Student: This site on a MarR family transcriptional regulator from Erysipelotrichales mixes acidic side chains, a lysine, exposed strand backbone and hydrophobic patches. How can a nanobody satisfy them all?

Target: MGEKRIGIEIRVLANLIGRCLNEVGFNDEQNSLTGPQGLVLGYLYDHQDHDIFQKDIEATFNVRRSSATGLLKSLETNGFIERVSVAYDARLKKIILTEKAYEFKESLEKCIQKMEAILVKDLEPQEIEDLIRIMNKIKNNLK

Starting nanobody: EVQLVESGGGVVQPGGSLRLSCVASRIIPSIRQMAWYRQTPGNQRDWLATIGRSGSAWYADSVKGRFTVSRDNAKNTVYLQMNSLRPEDTALYYCRDYHDSYWGQGTLVTVSS

Backbone model:
Amino acid sequence: MGEKRIGIEIRVLANLIGRCLNEVGFNDEQNSLTGPQGLVLGYLYDHQDHDIFQKDIEATFNVRRSSATGLLKSLETNGFIERVSVAYDARLKKIILTEKAYEFKESLEKCIQKMEAILVKDLEPQEIEDLIRIMNKIKNNLK
Amino acid sequence: EVQLVESGGGVVQPGGSLRLSCVASRIIPSIRQMAWYRQTPGNQRDWLATIGRSGSAWYADSVKGRFTVSRDNAKNTVYLQMNSLRPEDTALYYCRDYHDSYWGQGTLVTVSS
């Protein structure tokens, strides 16, 4: 084998994770969500302590504005979120989880748990800690 | 004009109970999806629970099994029943309509011996 290129391996891993999300049931009988849409919902469930705006999605997922707009429009069309104006700035719209999103939360969390179990099944706890530490260093280098 | 008014806070011993109320003002003709939050000085507000229009409710892990949210749509009111209170539950408690960007004054709960 030649020299390993971690950029390529990361991209291959991302593709494989996307396939895994589809296999563990991210899409059920009544809902069809892409992997990125599910990750955005997961983020919203985890950050209910403060208002979330589109710019937070752009920053958290490091996606272009047009991509974030498309993800949010799809989630809104499918009934998972609403976007509502804030009184202090009519141009800003906060993202609100709907009742449908809360009813879906358990299903999404189970799918994420299945994916995580597949990812770590042959990893020792120290390997998981090292992986997260190394990934955070790489993220910081790319800022 | 105040849109939401919280009440029912007070001083209670550990293990005690309190019931908080949140009444929507007359300018909010019907409440929709509502949530309860709390805040200690110097910290951000913590989400506690959400109740939907249907009456279905969802809770933060820190309060599951101890707190119950309910609503009376005829009175435009939501309630937070807090049981088995602990000193770490001491905070200023707020309700919020998710379509409202304002926070009220809150109602203070103090759990101390």

Tutor: It has to balance charge, hydrogen bonding and shape. All structures and binding effects here come from computation, with nothing measured. Numbering runs sequentially along each chain, without an antibody scheme. Each mutant is compared with the parent, the best design so far.

Student: T50W and W58L change CDR2, where Thr50 hydrogen-bonds to and rests against target Tyr102, and Trp58 lies against target Glu99 and Tyr102. What is the predicted consequence?

Tutor: Greatly reduced binding, with no reliable pose. Losing the broad Trp58 ring or crowding position 50 could be responsible; the pair doesn't separate them.

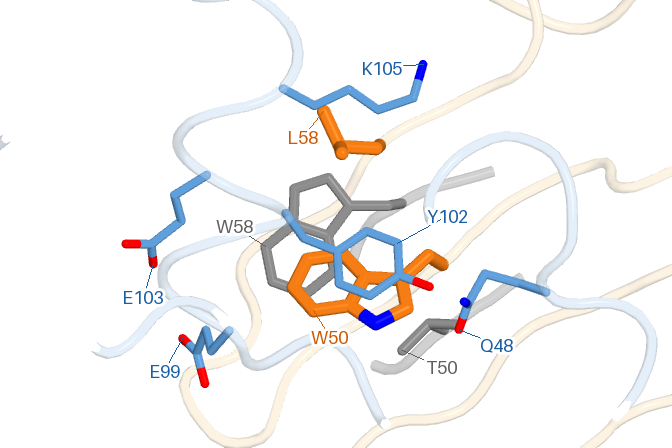
W58L and T50W near target Glu99 and Tyr102, with old side chains gray, new ones orange and target residues blue. These views use one predicted model apiece and draw its polar contacts as dashes; the text follows the consensus of the predictions, so the two can differ.

Student: In CDR3, Tyr98 touches target Ile96, hydrogen-bonds to target Tyr102, and bonds through its backbone to target Lys94. Does Y98L do anything?

Tutor: Yes, it strengthens predicted binding and becomes the parent. Leucine keeps the backbone bond and Ile96 contact but loses the Tyr102 bond. Binder Trp47 now reaches target Tyr102, while binder Tyr37 and Ser101 lose hydrogen bonds. Perhaps the smaller side chain lets its neighbors settle better.

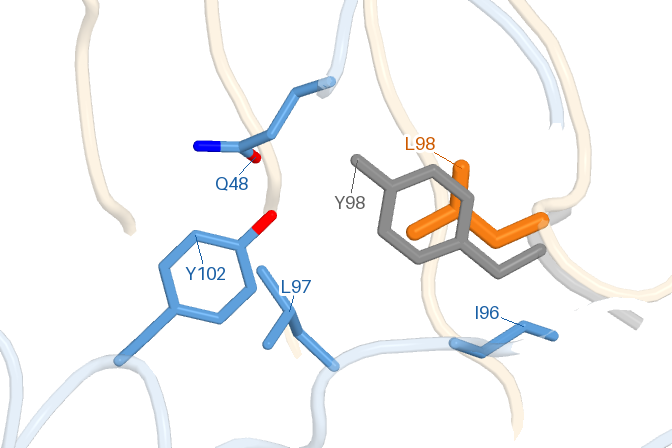
Y98L beside target Ile96 and Tyr102.

Student: Binder Thr50 still bonds to target Tyr102, and His99 bonds to target Glu82 and touches Ile96. With T50V and H99S, does predicted binding go down?

Tutor: No, it stays level, and the parent is kept. Valine still rests on target Tyr102, though binder Trp47 no longer does, and serine only grazes the target's strands. Both side-chain hydrogen bonds seem dispensable, unless opposing effects cancel.

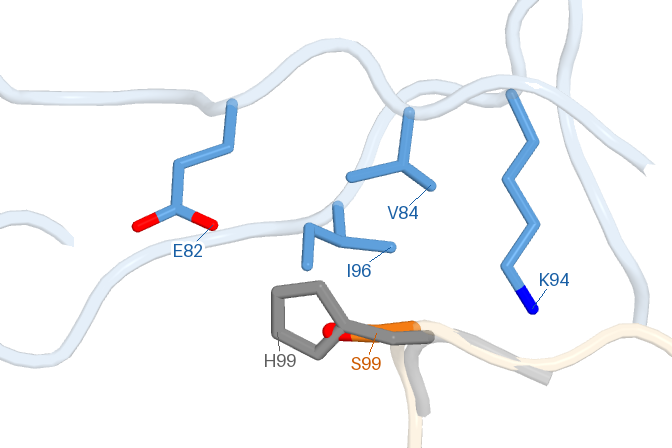
H99S near target Glu82, Val84 and Ile96.

Student: Gln33 in CDR1 bonds to the backbone of target Leu97, and Ser101 in CDR3 sits against target Val86 and Tyr88. Do Q33N and S101R enhance predicted affinity?

Tutor: No, it is greatly diminished, and no convincing complex forms. Asparagine may be too short to reach the backbone, or arginine too bulky for that loop.

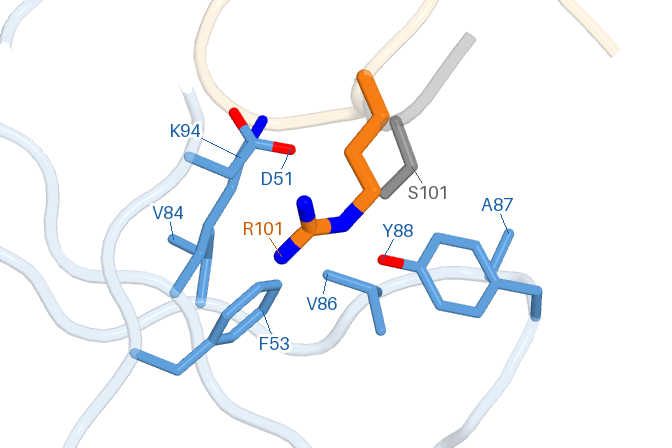
S101R near target Val86 and Tyr88, with the mutant laid onto the parent's pose.

Student: T50Y replaces the threonine against target Tyr102, and R53G alters a CDR2 residue whose backbone bonds to target Glu99. How would you summarise the prediction?

Tutor: Much weaker binding, without a dependable pose. Glycine can still make backbone bonds, but it may loosen the loop and removes a positive charge near an acidic helix. The tyrosine could also fit poorly.

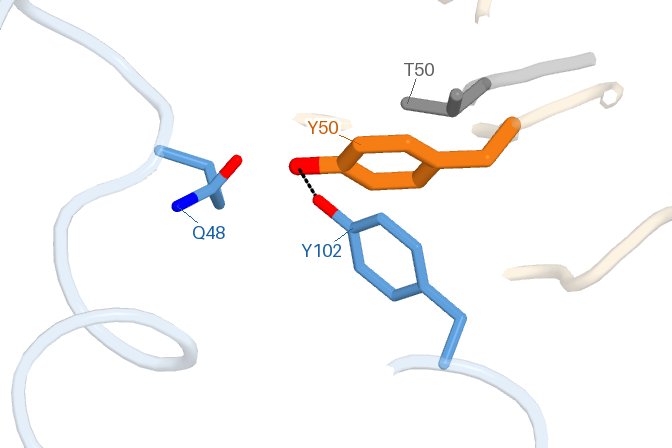
T50Y beside target Gln48 and Tyr102.

Student: Gly52 in CDR2 just brushes target Glu99. Arg96 in CDR3 forms a salt bridge with target Asp51, close to the like-charged target Lys94. Do G52R and R96Q have any effect?

Tutor: Yes, they sharply weaken predicted binding and leave the pose uncertain. Glutamine cannot make a salt bridge, and arginine may not fit where glycine was.

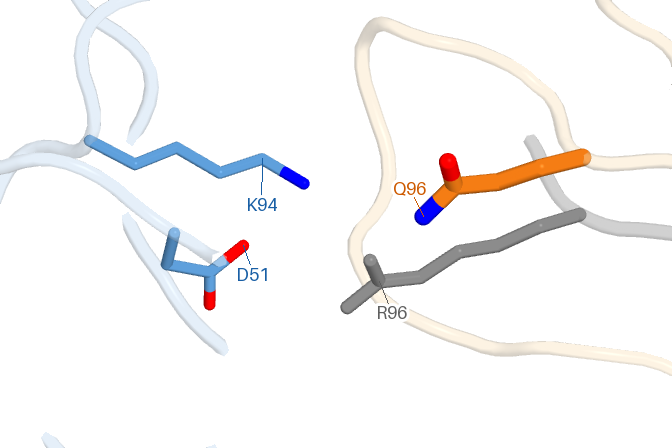
R96Q near target Asp51 and Lys94.

Student: With R96Q alone, replacing that same partner of target Asp51, does binding fall?

Tutor: Yes, it is predicted to fall, though less drastically. Gln96 loses the bridge and scarcely reaches target Lys94. The bridge appears to be worth more than relief from repulsion, and G52R probably added harm in the double mutant.

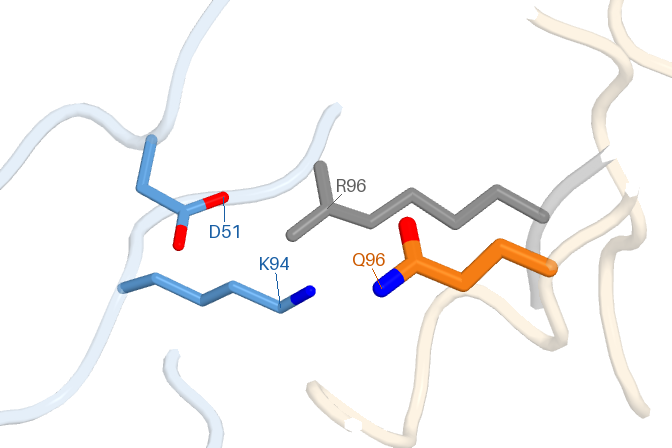
R96Q on its own, with target Asp51 and Lys94.

Student: R96D reverses the binder's charge between target Asp51 and Lys94. Is predicted affinity higher than the parent's?

Tutor: No, far lower. Asp96 forms a salt bridge with Lys94, and binder Ser101 bonds to that lysine too. But the Asp51 bridge is gone, as is binder Asp100's backbone bond to Lys94. Evidently one salt bridge need not substitute for another.

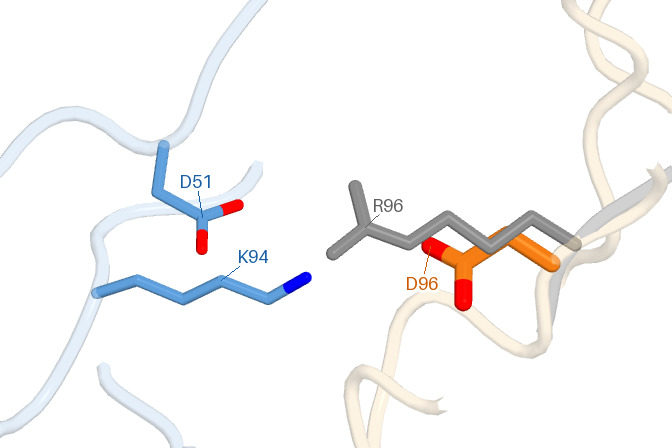
R96D with target Asp51 and Lys94.

Student: T50Q changes the threonine bonded to target Tyr102, and Y102I changes the binder's own Tyr102, in CDR3, which lies against target Ala87. What happens to binding?

Tutor: It is predicted to drop steeply, with no trustworthy pose. Flexible glutamine may cover the target's ring poorly, or branched isoleucine may disturb CDR3. Neither is isolated.

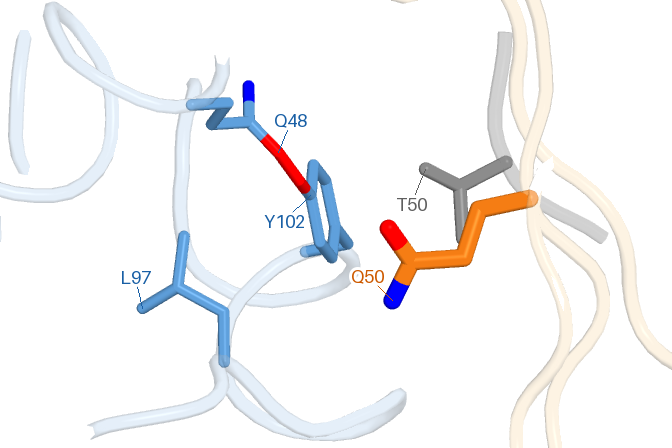
T50Q near target Gln48, Leu97 and Tyr102.

Student: R96K keeps a positive charge where the binder's arginine pairs with target Asp51. Does it matter at all?

Tutor: Yes, it greatly weakens predicted binding. Lysine misses Asp51 yet stays near target Lys94. Binder Trp47 shifts from target Tyr102 to Asp49, and binder Ser101 regains its bond to the target's Ala87 backbone. Arginine's reach and forked tip probably matter as well as its charge.

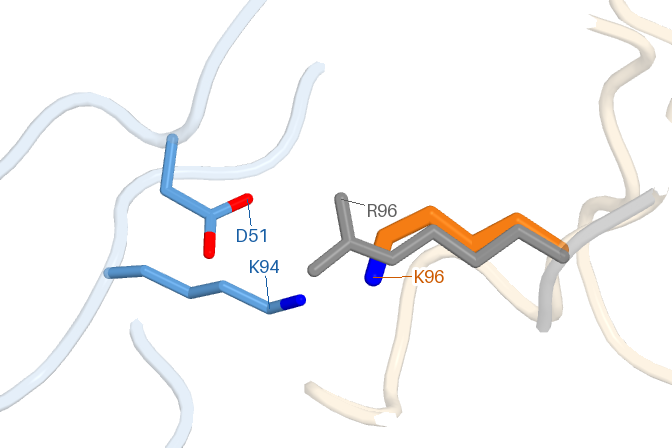
R96K with target Asp51 and Lys94.

Student: Q33H and R96N replace the binder's links to the target's Leu97 backbone and Asp51. Does predicted binding decline?

Tutor: Yes, severely, and no pose is credible. Losing the arginine may be enough to explain that, so histidine's share is unknown.

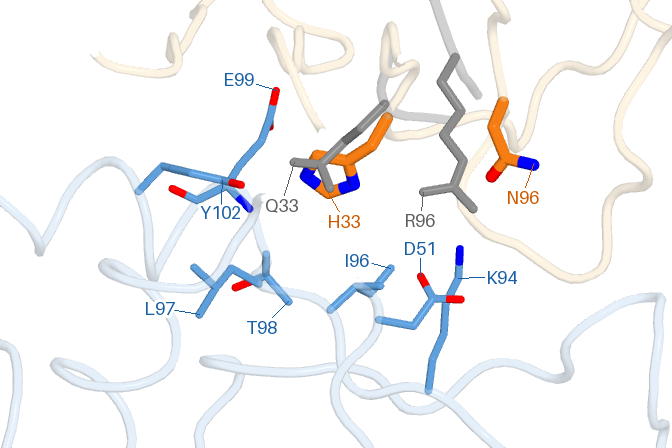
Q33H and R96N near target Asp51, Lys94 and Leu97.

Student: Binder Leu98 touches target Ile96 and bonds through its backbone to Lys94, while binder His99 meets target Glu82 and Ile96. Do L98K and H99Y raise affinity?

Tutor: Yes, predicted affinity is enhanced, and this becomes the parent. Lys98 keeps the backbone bond and trades Ile96 contact for a hydrogen bond to target Tyr102. Tyr99 bonds to target Glu82 and lies across Glu82, Val84 and Ile96. Binder Ser101 also bonds to the target's Ala87 backbone. Broader coverage of the strands may help, but the credit cannot be divided.

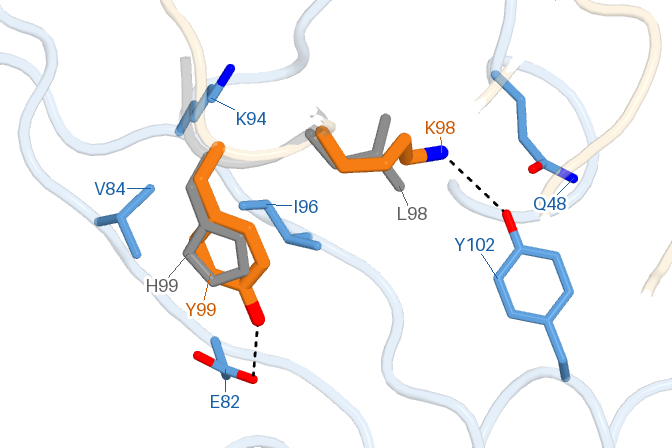
H99Y and L98K among target Glu82, Val84, Ile96 and Tyr102.

Student: G52S enlarges the glycine near target Glu99, and Y99D replaces that new tyrosine over target Glu82, Val84 and Ile96. What is the expected consequence?

Tutor: Greatly reduced binding, with no clear pose. Aspartate would put negative charge beside Glu82 and uncover hydrophobic surface, although Ser52 might also strain CDR2.

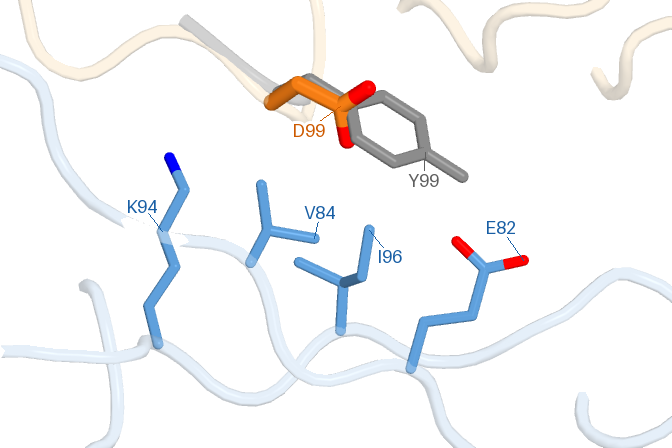
Y99D near target Glu82, Val84 and Ile96.

Student: Binder Thr50 and Lys98 both hydrogen-bond to target Tyr102, and Lys98 has the backbone bond to Lys94. Do T50W and K98D change anything?

Tutor: Yes, they strengthen predicted binding, giving a new parent. Trp50 lies against target Glu99 and Tyr102, and binder Trp58 gains a bond to that tyrosine's backbone. Asp98 keeps the Lys94 bond and touches Ile96. Binder Trp47, Arg53 and Ser54 lose backbone bonds. A shorter residue at 98 may make room for tryptophan. The earlier loss with T50W could thus reflect W58L, or the Tyr98 then present.

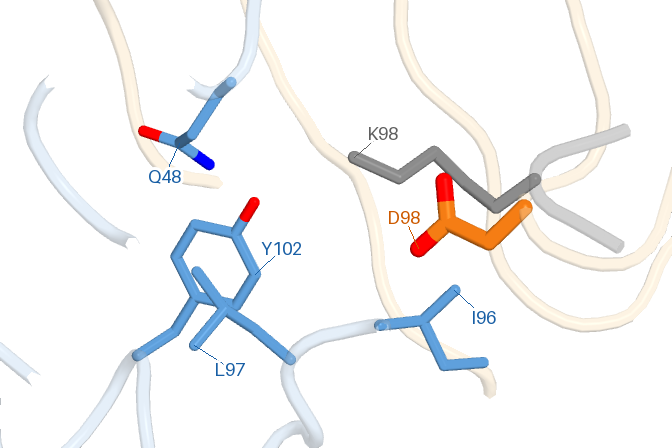
K98D near target Ile96 and Tyr102.

Student: Q33L replaces the glutamine bonded to the target's Leu97 backbone, and G52L the glycine by target Glu99. Does predicted binding go down?

Tutor: Yes, a long way, and no pose is reliable. Leucine's side chain cannot make glutamine's hydrogen bond, and it may crowd position 52.

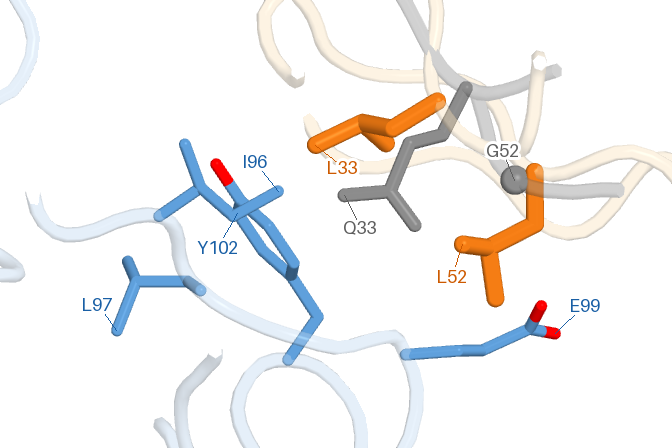
Q33L and G52L near target Leu97 and Glu99, with the mutant laid onto the parent's pose.

Student: Which design comes out best?

Tutor: The one carrying T50W, Y98D and H99Y relative to the start. Its predicted binding is far better, and its interface is modelled with confidence.

Final nanobody: EVQLVESGGGVVQPGGSLRLSCVASRIIPSIRQMAWYRQTPGNQRDWLAWIGRSGSAWYADSVKGRFTVSRDNAKNTVYLQMNSLRPEDTALYYCRDDYDSYWGQGTLVTVSS

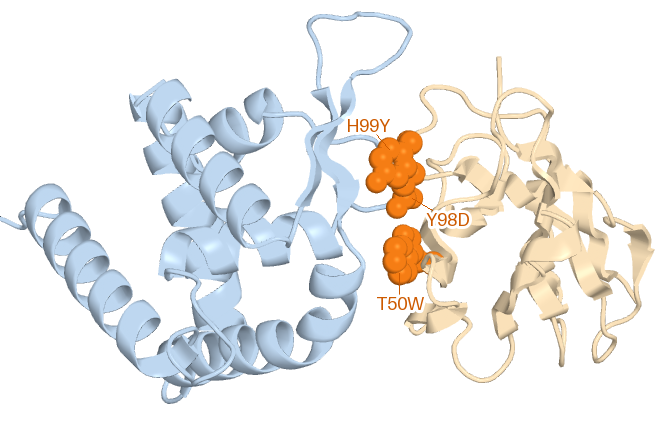
The final complex, with the target pale blue, the binder pale orange and side chains that differ from the start as orange spheres.

Student: So what does this target want from a binder?

Tutor: The clearest preference in the predictions is arginine at binder position 96, bridging to target Asp51. Glutamine, aspartate and even lysine do worse. The predictions also favor aromatic cover, with binder Trp47, Trp50 and Trp58 around target Tyr102, and binder Tyr99 over target Glu82, Val84 and Ile96, though Trp50 and Tyr99 each arrive with another mutation. Binder positions 98 and 100 hold target Lys94 through backbone bonds, and 98 accepts varied side chains, with leucine preferred to tyrosine and aspartate suiting the Trp50 design.

More tentatively, since the evidence comes from double mutants, the predictions favor keeping binder Gln33 for the target's Leu97 backbone, and Ser101 and Tyr102 against the target's loop around Ala87. They argue against a side chain at binder position 52, an acid at 99 or a smaller residue at 58.